Nanobody design against a type II toxin-antitoxin system HicB family antitoxin

Target sequence: MRKLTCYAWGRPGDWEAICVDYDLPAQGETLDEVRRELADAVDTYLEYVADLPASERQAFLNRKAPLSLRLRLSLESKASQVLTALRLTSDRGGLARARFVVTPTA

Starting nanobody, numbered sequentially rather than by an antibody scheme: EVQLQESGGGLVQAGGSLRLSCAASGSLSNILLMGWYRQAPGKQREVVAVILSSGTTLYVDSVKGRFTISRDNAKNTVYLQMNSLKPEDTAVYYCNVHKIGESLPDEWGKGTLVTVSS

Predicted starting complex, target first:
Amino acid sequence: MRKLTCYAWGRPGDWEAICVDYDLPAQGETLDEVRRELADAVDTYLEYVADLPASERQAFLNRKAPLSLRLRLSLESKASQVLTALRLTSDRGGLARARFVVTPTA
Amino acid sequence: EVQLQESGGGLVQAGGSLRLSCAASGSLSNILLMGWYRQAPGKQREVVAVILSSGTTLYVDSVKGRFTISRDNAKNTVYLQMNSLKPEDTAVYYCNVHKIGESLPDEWGKGTLVTVSS
């Protein structure tokens, strides 16, 4: 596996993340923590799949989060970046958001 | 540590249905996935269906369309609804839990026997 697309969102003390390439979630108290937890989840998942018989592995490797979710997260992340760049972020009750890449340890 | 109890197996004629249950208790944090596995006599244990912590379900090709894995988070119970059963589905069925950052558990329950007669 090469680079995996991930998103995180949250407030201090309550962060969530997802790796959309395998639909793997994680939770943590900070952005850094949830990024580490998600990387650990990805590594654990891929180790699990590697121990399966070869005939069973493709079902676990050829699956992504739903397209509607992937599109929504991508658009929300881009909108957040644009608003931050234009200094238009406000108290709309919104969550902090991040997009990042996970590279599995091999 | 997680404690698992499989139930719901039995004897059923081909074409019939059974619902297996896996009740989980103990330390249930950081779960990556829960799954159903089966082992027929003289064969290796194989994965049947998996439910990820996200709720996403995964199935091996031999059971797609016939088996459904689901989870009741309030009861910490995972189910396997088995429809259109075939004699080839005869096996002892096991459940297990895999946590993030941990190796596969060495411990398996006694399982629940499913026998499908023709």

All structures and outcomes here are computed, not measured, and real binding may differ.

Mutant 1. The binder substitutions L52V, S54K, K99Y and G101L together score far below the starting design, which remains the incumbent. In that design, binder S54 rests against target P25 and the backbone of G101 hydrogen-bonds to target T44, while binder L52 and K99 only graze the surface. The mutant cannot be placed reliably on the target, so there are no new contacts to show which substitution is responsible.

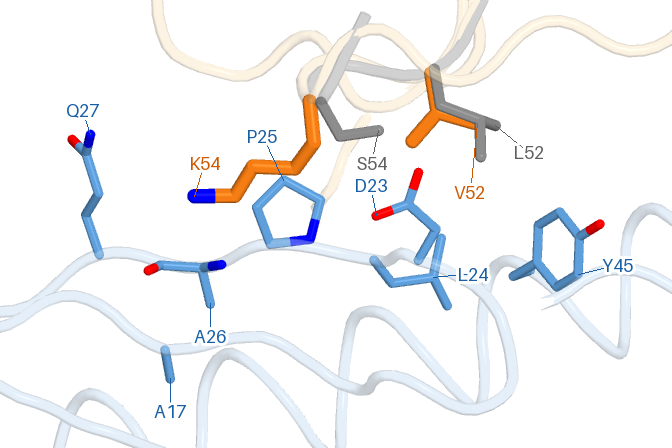
L52V and S54K, overlaid on the incumbent's pose near target D23, L24, P25 and Y45, with old side chains gray, new ones orange and target residues blue. Throughout, dashed lines are the polar contacts of just the one model drawn; only those that persist from model to model count as bonds in the text.

Mutant 2. With L32Q, V50F, L52Y and T57D, computed binding goes down sharply. Binder L32 in CDR1 normally lies against target T44 and Y45, and V50 in CDR2 against target F60, whereas positions 52 and 57 make only marginal contact. No dependable pose emerges. A polar glutamine or a bulky phenylalanine could disturb that nonpolar packing, but neither is tested alone.

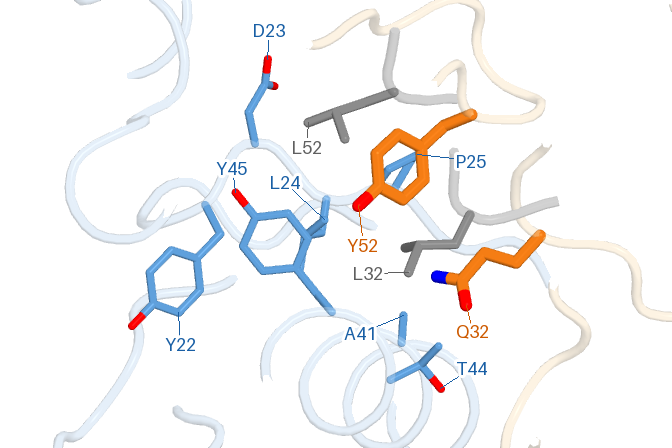
L32Q and L52Y beside target Y22, D23, L24, T44 and Y45.

Mutant 3. The combination L32V, S53I, L58K and I100D is strongly disfavored by the calculation, and its placement is uncertain. In the incumbent, binder L32 meets target T44 and Y45, L58 meets F60 and R63, I100 meets D40 and A41, and S53 just brushes P25. Lysine near the target's R63 and aspartate near its D40 would each bring like charges together, a plausible but unproven cause.

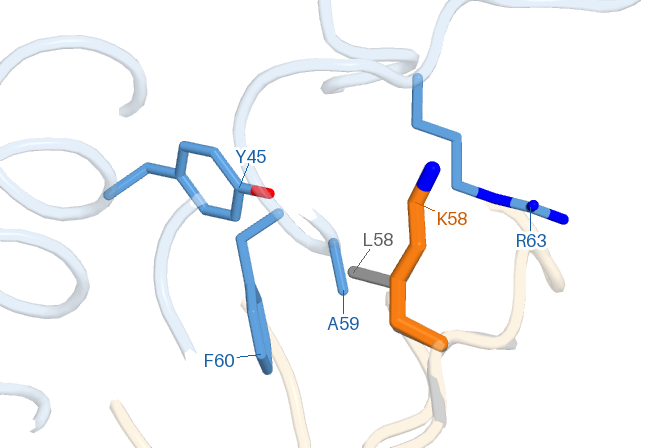
L58K, overlaid on the incumbent's pose, with target A59, F60 and R63.

Mutant 4. L33D, T57P and L58Y are predicted to destabilize the complex severely. Aspartate replaces a binder leucine that sits against the ring of target Y48, where a charge would probably be poorly accommodated. Proline restricts the CDR2 backbone at the edge of the site, and tyrosine enlarges the side chain facing target F60 and R63. Without a trustworthy pose, these possibilities cannot be separated.

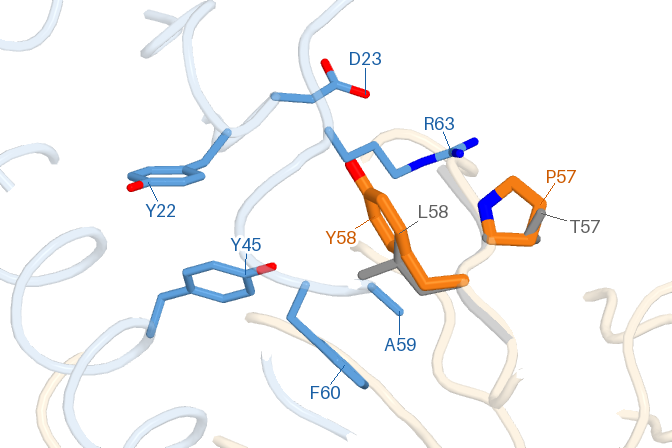
L58Y and T57P, overlaid on the incumbent's pose, near target D23, A59, F60 and R63.

Mutant 5. Introducing L33F, S53L, S54W and G101H is computed to be highly unfavorable. All add bulk: at binder position 33 against target Y48, at 53 and 54 beside target P25, and at 101, whose backbone bonds to target T44. Crowding is possible, but the binding mode is too uncertain to locate any. The starting design is still the incumbent.

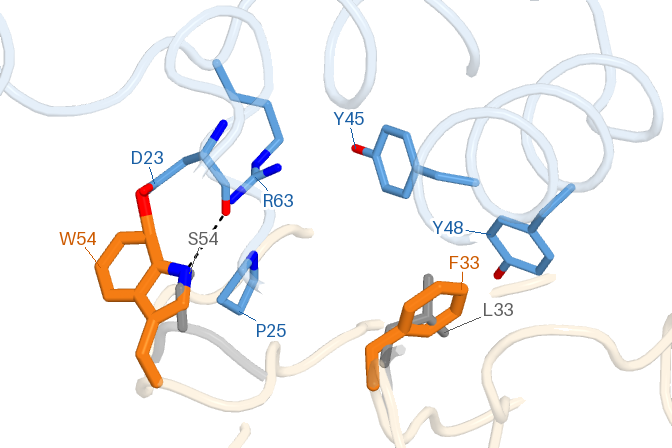
S54W and L33F with target D23, P25, Y45 and Y48.

Mutant 6. The single substitution H98L scores above the starting design. Histidine at this CDR3 position contacts target Y48, and leucine keeps that contact while also reaching target T44. Elsewhere, the backbone of framework V47 gains a hydrogen bond to target E56. A likely reading is that leucine fills the space beside these two helical residues better than histidine does. This mutant becomes the incumbent.

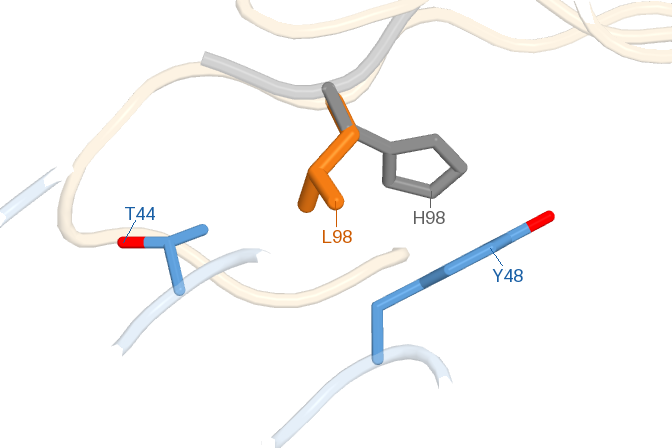
H98L next to target T44 and Y48.

Mutant 7. Adding L58W, L98I and L104Y makes computed binding go down, so none is kept. Binder W58 retains target F60 but exchanges R63 for A59. I98 keeps target Y48 and loses T44, perhaps because branching near the backbone changes its reach. Y104 adds target D51 to its contact with Y48. The loss at position 98 fits the outcome, although the larger aromatics could contribute as well.

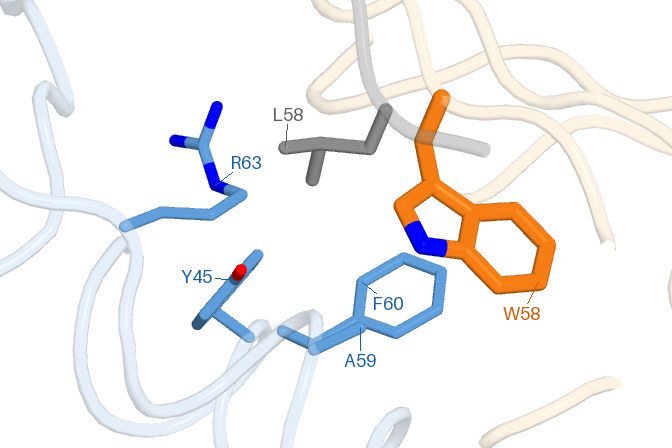
L58W with target Y45, A59, F60 and R63.

Mutant 8. The set L33F, S54E, L98Q and L104F scores far below the incumbent and yields no reliable complex. It replaces the binder leucines surrounding target Y48 all at once, with larger rings at 33 and 104 and a polar amide at 98. It also puts a charge beside target P25. Disrupted packing around Y48 is a reasonable suspicion that the model cannot confirm.

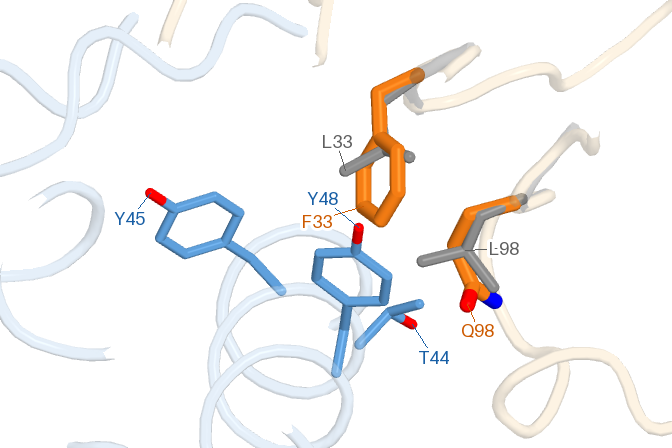
L33F and L98Q, overlaid on the incumbent's pose, around target T44, Y45 and Y48.

Mutant 9. For S54A, T56L, L98Q and I100K, the calculation is again strongly unfavorable, with no settled pose. Leucine at binder position 56 lacks the hydroxyl suited to bonding with target D23, and alanine trims the residue beside target P25. Glutamine and lysine replace nonpolar side chains lying along the target helix from D40 to Y48. L98Q recurs from the previous mutant but is isolated in neither.

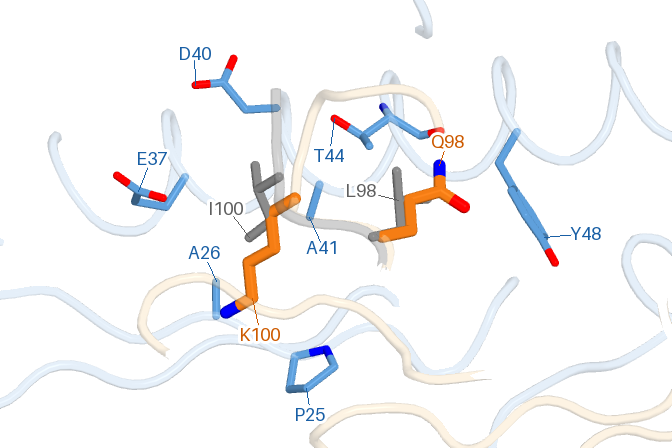
L98Q and I100K, overlaid on the incumbent's pose, with target D40, A41, T44 and Y48.

Mutant 10. T56S, L58V, L98Y and G101R are together predicted to stabilize the complex. Binder R101 forms salt bridges with target E37 and D40 and lies against D40, while preserving the backbone bond to T44. S56 still bonds to target D23, V58 adds A59 to F60 and R63, and Y98 covers T44 and Y48 as leucine did. Binder L52 now rests on target Y45, though the V47 bond to target E56 disappears. Pairing arginine with the acidic patch is an attractive explanation, but credit belongs to the set, which is carried forward as the new incumbent.

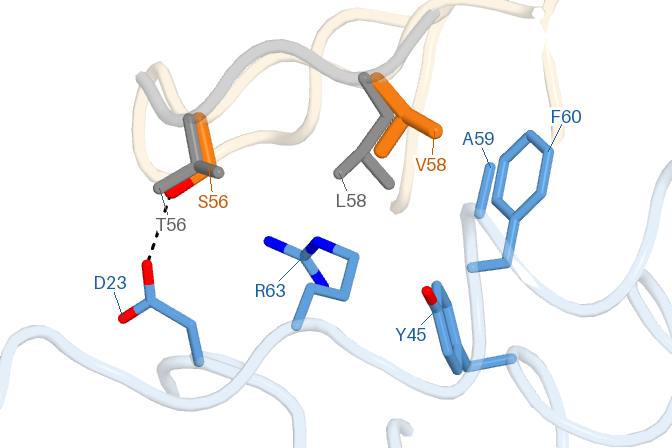
L58V and T56S near target D23, A59, F60 and R63.

Mutant 11. L32E, Y59Q and L104V are disfavored by the calculation. Binder E32 keeps target T44 but loses Y45, and the shorter V104 keeps target D51 but loses Y48. Q59 gives up a faint contact with target A59. The mutant thus withdraws from both target tyrosines, which suggests that covering their rings with nonpolar side chains matters.

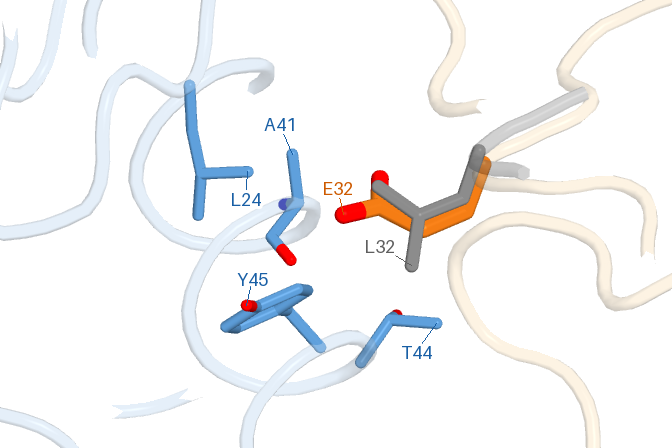
L32E with target L24, A41, T44 and Y45.

Mutant 12. V50L alone lowers computed binding by a large margin. Binder V50 contacts target F60, and leucine keeps that contact while extending to target Y48. The contacts themselves do not explain the drop. One inference is that this space is already well filled, so a longer side chain strains its neighbors. Valine stays.

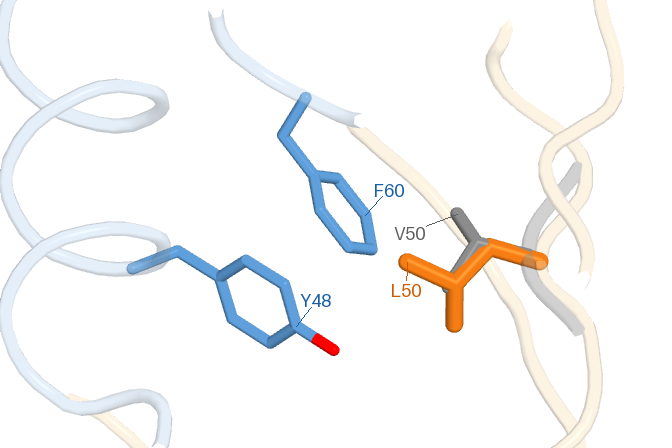
V50L with target Y48 and F60.

Mutant 13. With M34R, S56T and R101D, the design scores below the incumbent. Binder D101 keeps the backbone bond to target T44, but the salt bridges to E37 and D40 give way to a like charge close to D40. Position 34 makes no consistent target contact in either form, and position 56 bonds to target D23 in both. The charge reversal is therefore the likeliest cause, and the return of the V47 bond to target E56 does not rescue the mutant.

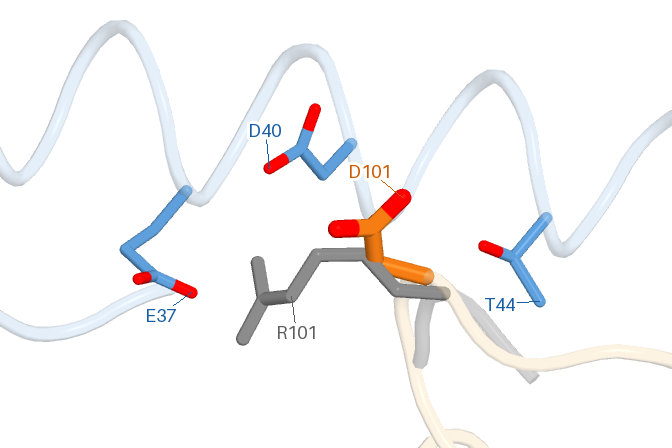
R101D facing target E37, D40 and T44.

Mutant 14. L32N, L33M, Y59F and Y98M are computed to be unfavorable. Binder N32 trades packing against target T44 and Y45 for a hydrogen bond to the backbone of A41. M33 reaches target Y45 as well as Y48, while F59 and M98 keep their predecessors' contacts. Binder S54 gains a bond to the backbone of target D23, and S56 gains packing against D23 and a bond to R63. These polar additions may fail to repay the loss of leucine at 32, since hydrogen bonds must compete with water.

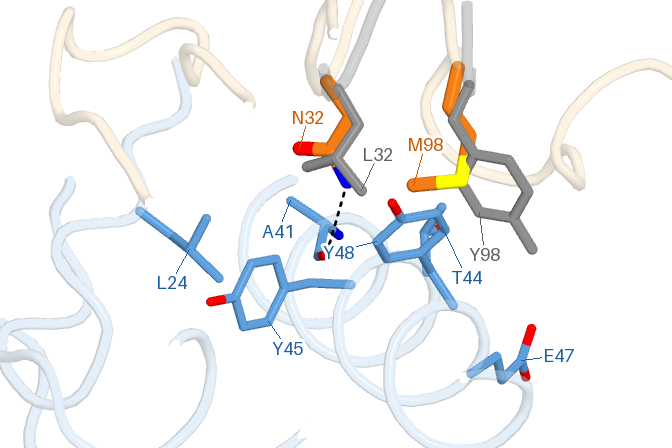
L32N and Y98M with target A41, T44, Y45 and Y48.

Mutant 15. L33Y by itself is predicted to destabilize the complex greatly. Tyrosine contacts target Y48 just as leucine does, so the contacts give no clear reason. The site may have little room for a rigid ring, which would also fit the poor predictions for both mutants containing L33F. The incumbent is still mutant 10.

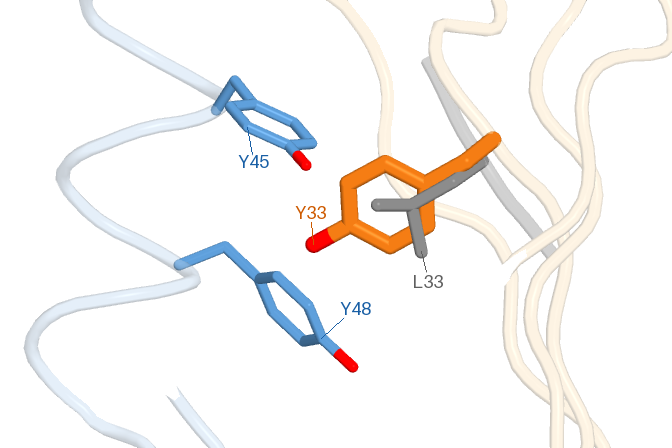
L33Y beside target Y45 and Y48.

Mutant 16. With L52F, S54F and S103P, computed binding goes up, and all three are kept. Binder F52 holds target Y45 and adds R63, while F54 extends from target P25 to L24. P103 has no consistent target contact, though it may stiffen CDR3. Binder L104 gains target E47 and the V47 bond to E56 returns, while S56 loses its bond to target D23 and V58 loses R63. Broader nonpolar coverage by CDR2 plausibly outweighs those losses. The earlier L52Y and S54W came with other substitutions, so their poor predictions do not rule out aromatics here.

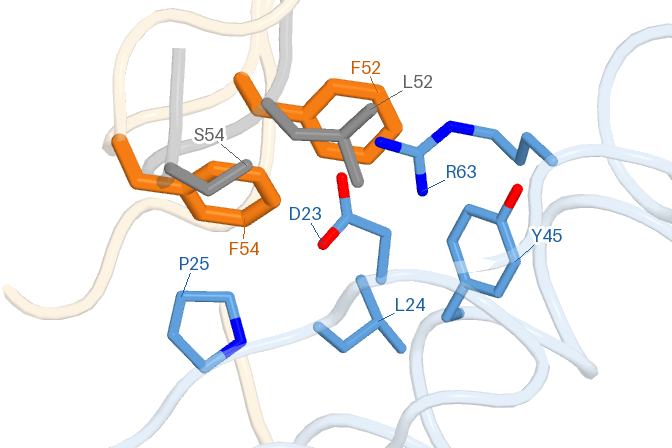
L52F and S54F with target D23, L24, P25, Y45 and R63.

Mutant 16 is the best design overall, scoring far above the start with a confidently modelled interface. It carries L52F, S54F, T56S, L58V, H98Y, G101R and S103P.

Final sequence: EVQLQESGGGLVQAGGSLRLSCAASGSLSNILLMGWYRQAPGKQREVVAVIFSFGSTVYVDSVKGRFTISRDNAKNTVYLQMNSLKPEDTAVYYCNVYKIREPLPDEWGKGTLVTVSS

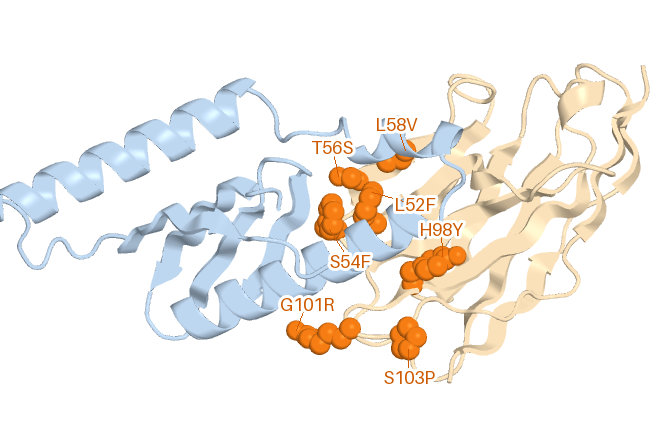
The final complex, with the target pale blue, the binder pale orange and side chains that differ from the start as orange spheres.

The predictions favor a closely fitted, mostly nonpolar surface over target T44, Y45, Y48 and F60. Y48 is enclosed by binder L33, Y98 and L104, along with framework Y37, which also hydrogen-bonds to it. Binder L32 covers target T44 and Y45, while V47, V50 and V58 meet target F60. The firmest evidence comes from single substitutions, which favor leucine over histidine at 98, valine over leucine at 50 and leucine over tyrosine at 33. Tyrosine also serves at 98 as part of a favored set.

Around that core, the predictions favor arginine at binder 101 facing target E37 and D40, with I100 against D40 and A41. They also favor phenylalanine at binder 52 and 54, covering target Y45, R63, L24 and P25, although these gains come only from combined substitutions. The hydrogen bond from binder 56 to target D23 appears dispensable.

The calculations argue against extra bulk at binder 33 and 50 and, less directly, against polar residues at 32 or acidic ones at 100 and 101. Added contacts alone do not guarantee better predicted binding. Framework E46 remains close to the like-charged target E56, and the effect of changing it is untested.